# Side-chain swaps in a minibinder against a bacterial four-helix bundle protein

The site on this bacterial four-helix bundle protein posed a mixed chemical problem: its helices exposed leucine, valine and tyrosine side chains among charged and polar ones. A partner had to cover the nonpolar surface while accommodating neighbours that are costly to remove from water. All structures and binding outcomes described here were computed predictions, and none was measured experimentally.

Target sequence: MKLDHEKLDVYCVALDFAVWAYTVCRSLKGLDRPMRDQLIQASQSNAQNIAEGCGKISAADRGRFLQIAGGSARECGAILDILGRCDVLDRETVLKGKNFLVRIVAMLTRMIEYGNLLREGEVEYEHVNENEHVNENEHEDQSGQLTQRETL

Starting binder sequence: GESVEELRRELREFEEFAEKIYKIIADRVDSMSDEQKRRMKKLVEELKEMEKELVEEVEEEERRERRRRRS

Here is the predicted structure of the unmutated complex.
Amino acid sequence: MKLDHEKLDVYCVALDFAVWAYTVCRSLKGLDRPMRDQLIQASQSNAQNIAEGCGKISAADRGRFLQIAGGSARECGAILDILGRCDVLDRETVLKGKNFLVRIVAMLTRMIEYGNLLREGEVEYEHVNENEHVNENEHEDQSGQLTQRETL
Amino acid sequence: GESVEELRRELREFEEFAEKIYKIIADRVDSMSDEQKRRMKKLVEELKEMEKELVEEVEEEERRERRRRRS
Repeated sequence: MKLDHEKLDVYCVALDFAVWAYTVCRSLKGLDRPMRDQLIQASQSNAQNIAEGCGKISAADRGRFLQIAGGSARECGAILDILGRCDVLDRETVLKGKNFLVRIVAMLTRMIEYGNLLREGEVEYEHVNENEHVNENEHEDQSGQLTQRETL
Repeated sequence: GESVEELRRELREFEEFAEKIYKIIADRVDSMSDEQKRRMKKLVEELKEMEKELVEEVEEEERRERRRRRS
């Protein structure tokens, strides 16, 4: 099970989506600005709630934030559909945005389900009868130099 | 086009958006793999380029308004 890796993946995908959405919609003006602002706000809410959830130790608290993030991701999808239907964004752009969101929602769903299983099994954890975790973990030494505090 | 005041508002809104993203990344960078850090570094570079473009738009419009006022 790659749950910890999936949590980091959804986090990165959510941030990628938020910036992508801003890039795609920054030129929308006039009558399209309210939909632009709603998409950007929902994308930020999605990323922020994922970040909050990933920092929680309690599975119940984590699940709560991840469910809110899922709602924000679905709101982003609805806004993209409207922008596509109104010919504000072309079909390929809408599809790309929805591909991000399908991945995000799928990962959130699995994380919420895994948290539920942990709560149900915390009293008596017994069956680890599969392979040991596939651990190809020689990557800890590959931490890069992403130091945002210095360049902000 | 847009007025200088409208472009300044957009720049401020972008800077608020970017600051939230930077904080989210900075708060969790120590738990990222090297591949994830590389992805986030590219994202930060994209945000900085977007800010530079917006700053240039504001400065160009400020110059255009000065020229219109003088002519």

The 71-residue binder met the target with two helices. Binder F14, F17, I21 and I24 on helix 1, with M40, L43, L47 and M50 on helix 2, covered a strip that included target C12, L15, V19 and Y22. Salt bridges reached target D16, R26, R33 and R36. Each candidate was built on the running best, initially this starting design.

## M40F+L47I

Against the running best, M40F+L47I lost heavily on predicted affinity. On binder helix 2, M40 had rested against target C12 and L15, and L47 against target V19. The candidate could not be placed reliably, so its new contacts were unknown. Either the rigid ring or the β-branched isoleucine may have disturbed the fit, and the pair was dropped.

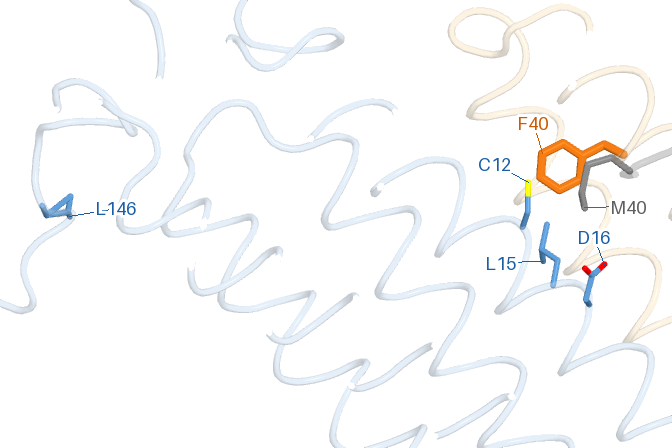
Binder M40F near target C12, L15, D16 and L146, with the old side chain gray, the new one orange and target residues blue. Each close-up shows one of several predicted models, with close polar atoms joined by dashes; only those that persist from model to model count as bonds in the text.

## L47F

L47F read as a probable large loss in predicted affinity. Leucine had lain against target V19, whereas the phenylalanine candidate had no dependable bound arrangement. The space beside that valine may be too tight for an aromatic ring. Binder L47 was retained.

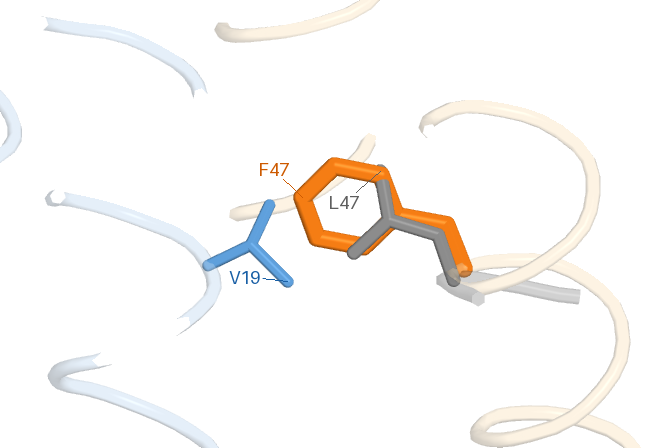
Binder L47F beside target V19.

## M40W

M40W was predicted to be a far worse binder. Methionine had fitted against target C12 and L15, but tryptophan gave no trustworthy complex. This single swap suggested that a bulky ring could not stand in for the slender, flexible chain, and it was discarded.

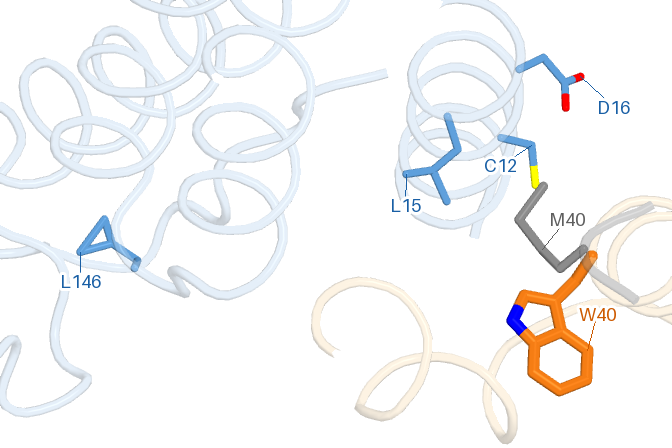
Binder M40W with target C12, L15 and D16.

## E10M

With E10M, the binder's predicted hold on the target became much looser. Binder E10, on helix 1, had formed a salt bridge with target R33, and with methionine the binding geometry was uncertain. Removing a negative charge beside this basic patch was a plausible cause. The swap was not kept.

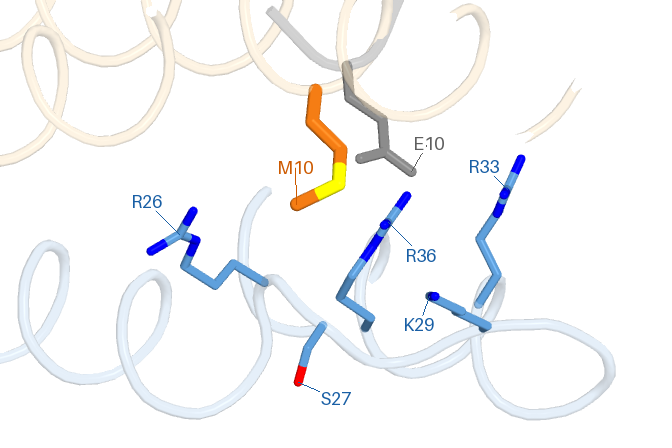
Binder E10M with target R26, K29, R33 and R36.

## E10D+K20F

In short, E10D+K20F was predicted to bind better than the running best. Binder D10 preserved the salt bridge to target R33 with a shorter side chain. Further along helix 1, K20 had only grazed target Q44 and Q48, while F20 lay against both and against target A47. Binder I21 also gained contact with target V19, and binder M50 with target T23. This comparison could not divide the credit between the swaps, and both entered the running best.

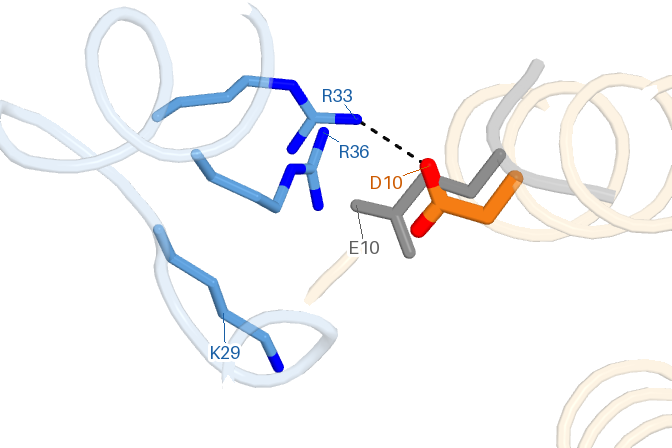
Binder E10D with target K29, R33 and R36.

## S31I

The S31I candidate tied with the running best on predicted affinity. At the end of binder helix 1, serine and isoleucine both touched target L8. Extra nonpolar surface apparently added little at this edge, and serine stayed.

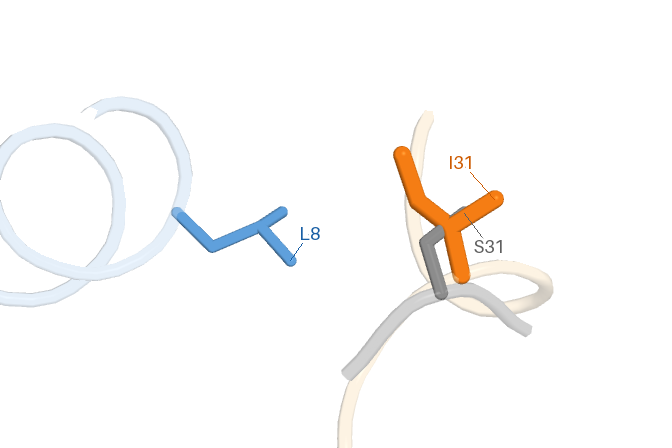
Binder S31I beside target L8.

## L43N

The assessment of L43N was a probable gain in computed affinity. On binder helix 2, leucine had contacted target L15 and V19. Asparagine still met target V19 and added a hydrogen bond to target D16. Elsewhere, binder M32 gained contact with target C12, while binder I25 lost it with target L15. An amide may suit this boundary between nonpolar and acidic surface because it can donate a hydrogen bond to a carboxylate, which leucine cannot. N43 was carried forward in the binder.

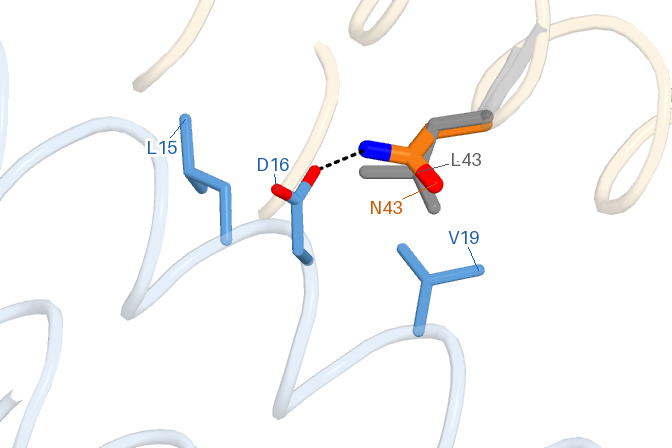
Binder L43N with target L15, D16 and V19, the old binder superimposed on the new pose.

## M50I

M50I registered as probably neutral for predicted binding. Methionine on helix 2 had leaned on target T23 and R26, and isoleucine met target Y22 and R26 instead, while binder M32 lost contact with target Y11. One packing arrangement seemed to substitute for another, so the running best stood.

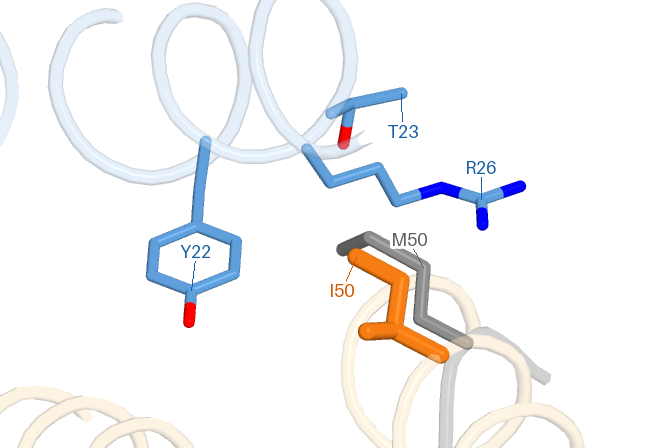
Binder M50I with target Y22, T23 and R26.

## E56Q

E56Q left the modelled hold neither tighter nor looser. Neither glutamate nor glutamine at this helix 2 position made lasting contact with the target, consistent with a dispensable charge. The swap was not adopted.

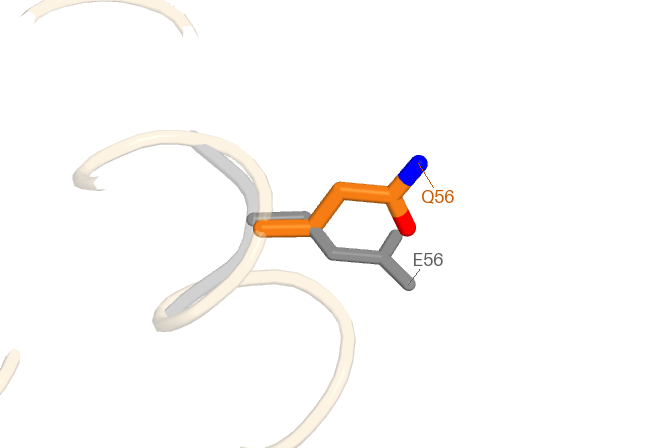
Binder E56Q, with no target residue near enough to show.

## E13Q+F20W

In brief, E13Q+F20W was expected to leave binding about the same. On helix 1, binder E13 had formed salt bridges with target R33 and R36 while lying near the like-charged target D37. Glutamine replaced these with a hydrogen bond to target R36, perhaps giving up attraction and repulsion together. Binder W20 covered target Q44, A47 and Q48, as phenylalanine had.

Salt bridges also rearranged: binder E2 moved from target K29 to R33, binder D10 gained target R36, and binder E57 gained target K29. Target Y11 lost a backbone hydrogen bond with binder I24 and its packing with binder M32. Neither swap was kept.

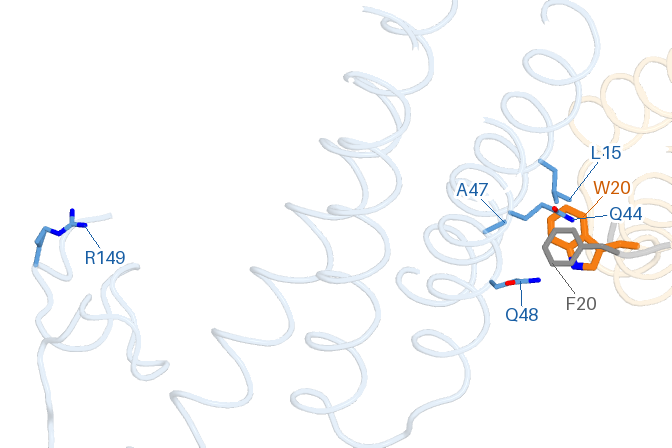
Binder F20W with target L15, Q44, A47 and Q48.

## M40K

Against the running best, M40K lost by a wide margin on predicted affinity. Lysine kept methionine's contacts with target C12 and L15, and added a hydrogen bond to the target C12 backbone and a salt bridge to target D16. Binder M32 lost contact with target C12. The contacts alone did not explain so large a loss, although partly burying a charge may have cost more than the new bonds repaid. Together with the tryptophan result, this pointed to a need for a flexible, uncharged chain, and methionine stayed.

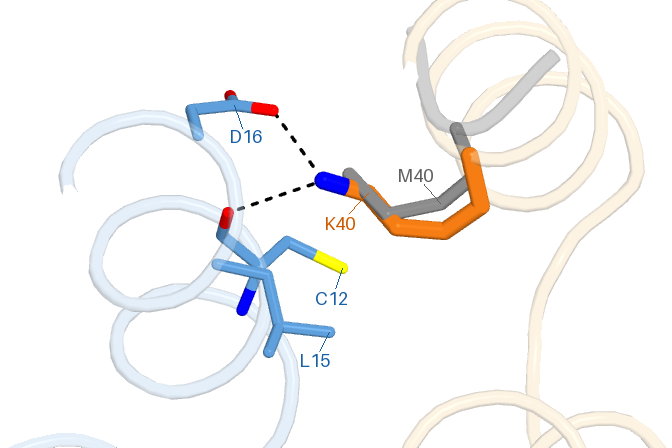
Binder M40K with target C12, L15 and D16.

## K23R

K23R read as probably making no real difference to modelled affinity. Lysine on helix 1 had no persistent target partner, whereas arginine hydrogen-bonded to target Q48. An exposed bond of this kind may simply replace one made with water. The running best was unchanged.

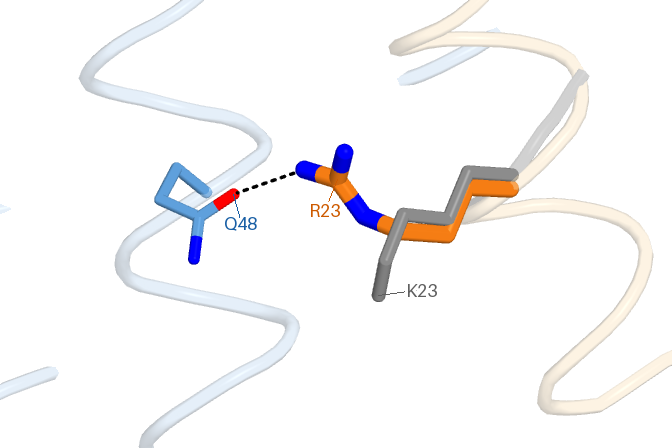
Binder K23R beside target Q48.

## A26L

A26L was classed as a probably neutral change for computed binding. Neither side chain at this helix 1 position engaged the target consistently, so the added bulk presumably had nothing to cover. The salt bridge between binder E13 and target R36 disappeared without evident cost. Alanine was retained.

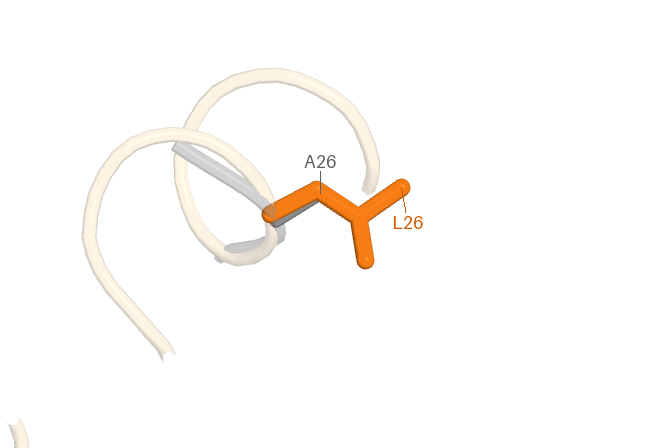
Binder A26L, with no target residue within drawing range.

## R9V

After R9V, the binder's expected hold was about the same. Valine removed a helix 1 positive charge that had sat close to target R33 and made no stable contact itself, while binder E2 gained a salt bridge to that arginine. Any repulsion had apparently been mild, and the swap was set aside.

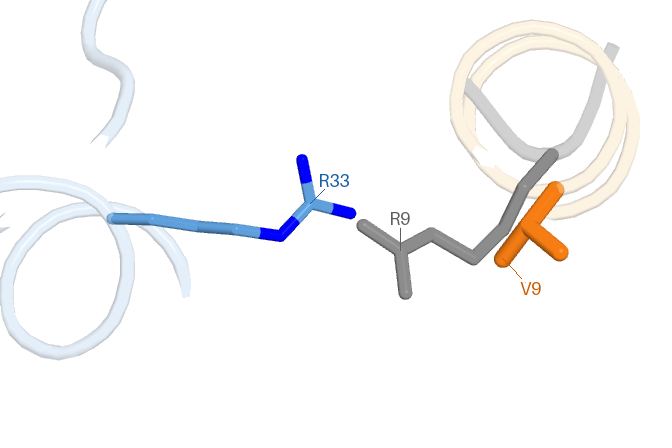
Binder R9V beside target R33.

## F17N+D27N

In summary, F17N+D27N was predicted to weaken binding. Binder F17, in the middle of helix 1, had nestled among target A18, Y22, I40 and Q44. Asparagine hydrogen-bonded to target Y22 and still touched it and Q44, but no longer reached target A18 or I40. Later in that helix, binder D27 had brushed target Y11, and N27 had no steady partner.

Binder E13 lost its salt bridges to target R33 and R36, and binder E2 switched from target K29 to R33. Binder D10 and E57 gained bridges to target R36 and K29, respectively. Lost aromatic packing was a plausible cause of the decline, but neither swap was tested alone. Both were dropped.

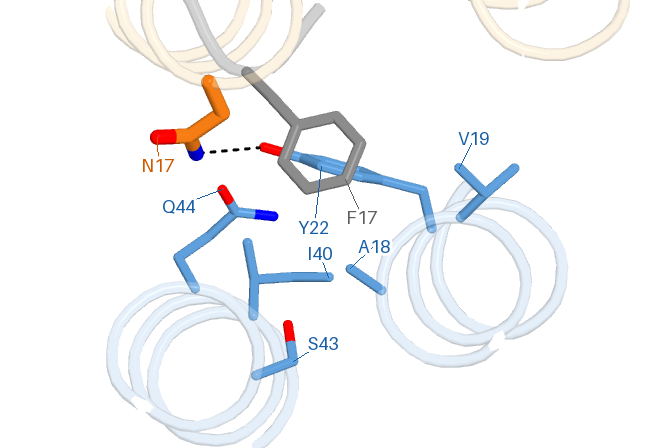
Binder F17N with target A18, V19, Y22, I40, S43 and Q44.

## D27R

Against the running best, D27R won on predicted affinity. Aspartate had only skimmed target Y11, whereas arginine formed a salt bridge with target E52. Binder I24 gained contact with target A51, and binder E13 lost its bridge to target R36. A long, positive side chain probably complemented an acid with which neither aspartate nor asparagine had paired. The swap joined the running best.

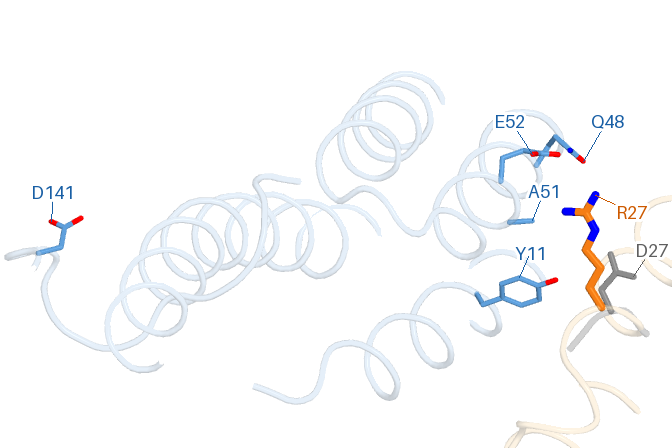
Binder D27R with target Y11, Q48, A51 and E52.

## Q36H+M40V

The assessment of Q36H+M40V was a probable loss in computed affinity. On binder helix 2, histidine preserved glutamine's hydrogen bond to target D9 and contact with target C12, and also reached target H5 and L8. Valine hardly reached target C12 and L15, which methionine had covered. Binder R28 and S31 lost contact with target L8, as did binder M32 with target C12. Binder E13 regained its bridge to target R36, and binder I24 met target Q48.

Poor filling by the short valine would fit the sensitivity of binder position 40, but histidine's share remained unknown. The pair was rejected.

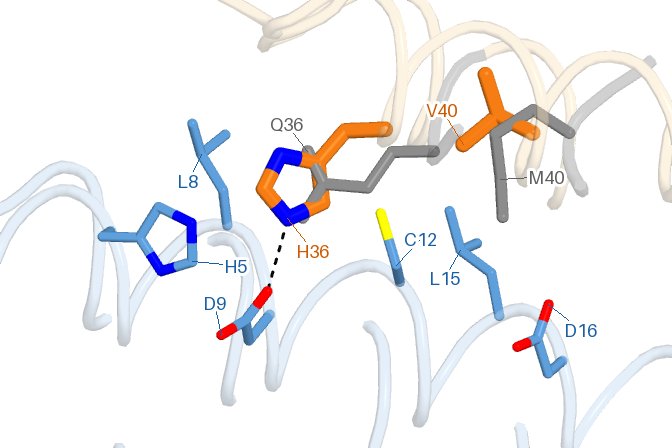
Binder Q36H+M40V with target H5, L8, D9, C12, L15 and D16.

## F20K

F20K registered as probably neutral for modelled binding. Restoring the original lysine gave up the ring's packing against target Q44, A47 and Q48 for a glancing contact with target Q44. Binder I24 gained target A47, while binder I21 lost target V19. The ring therefore appeared dispensable in this background. That hinted at a role for E10D in the earlier paired gain, although the intervening swaps prevented a firm assignment. Binder F20 stayed.

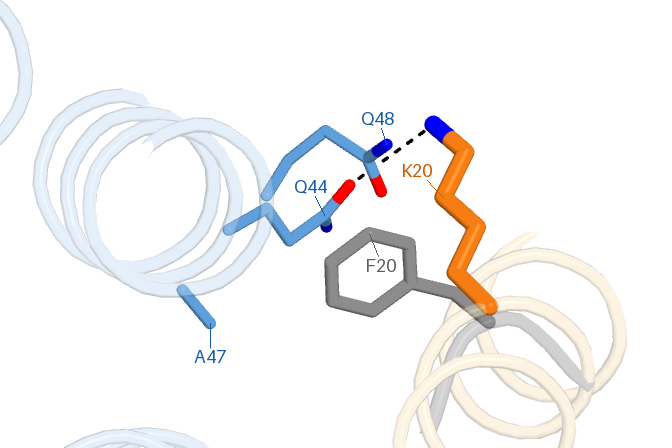
Binder F20K with target Q44, A47 and Q48.

## E10D+K20F+D27R+L43N

The best design overall carried E10D+K20F+D27R+L43N. It was predicted to bind far better than the starting design, and its interface was modelled with confidence.

Final binder sequence: GESVEELRRDLREFEEFAEFIYKIIARRVDSMSDEQKRRMKKNVEELKEMEKELVEEVEEEERRERRRRRS

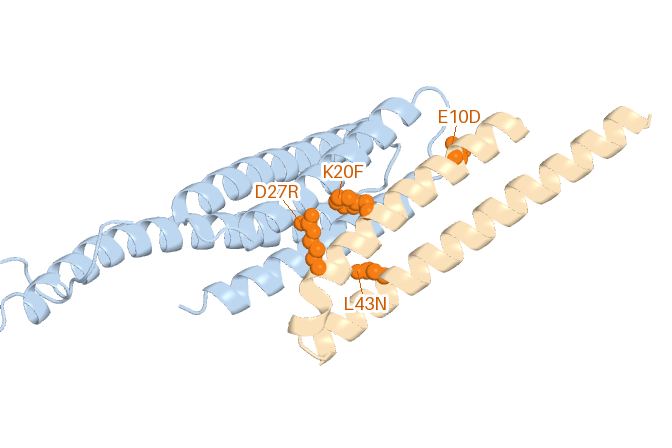
The whole final complex, with the target pale blue, the binder pale orange and side chains that differ from the start as orange spheres.

The predictions favored a closely fitted nonpolar centre. Binder M40 lay against target C12 and L15, and binder L47 against target V19, both apparently needing aliphatic chains of moderate size. Binder F17 spanned target A18, Y22, I40 and Q44, though the evidence for an aromatic there came from a paired swap. Binder F14, I21 and I24 extended this surface but were never varied.

Around that centre, the predictions favored complementary polar groups: an acid at binder position 10 for target R33, an arginine at binder position 27 for target E52, and an asparagine at binder position 43 for target D16. The swaps tried at binder positions 9, 13, 23, 26, 31, 50 and 56 made little predicted difference, as did replacing F20 with lysine. The changes to avoid, on these predictions, were a bulky ring or a positive charge at binder position 40, an aromatic at 47 and a nonpolar replacement for the acid at 10. With less certainty, the same applied to shortening binder M40 or making F17 small and polar.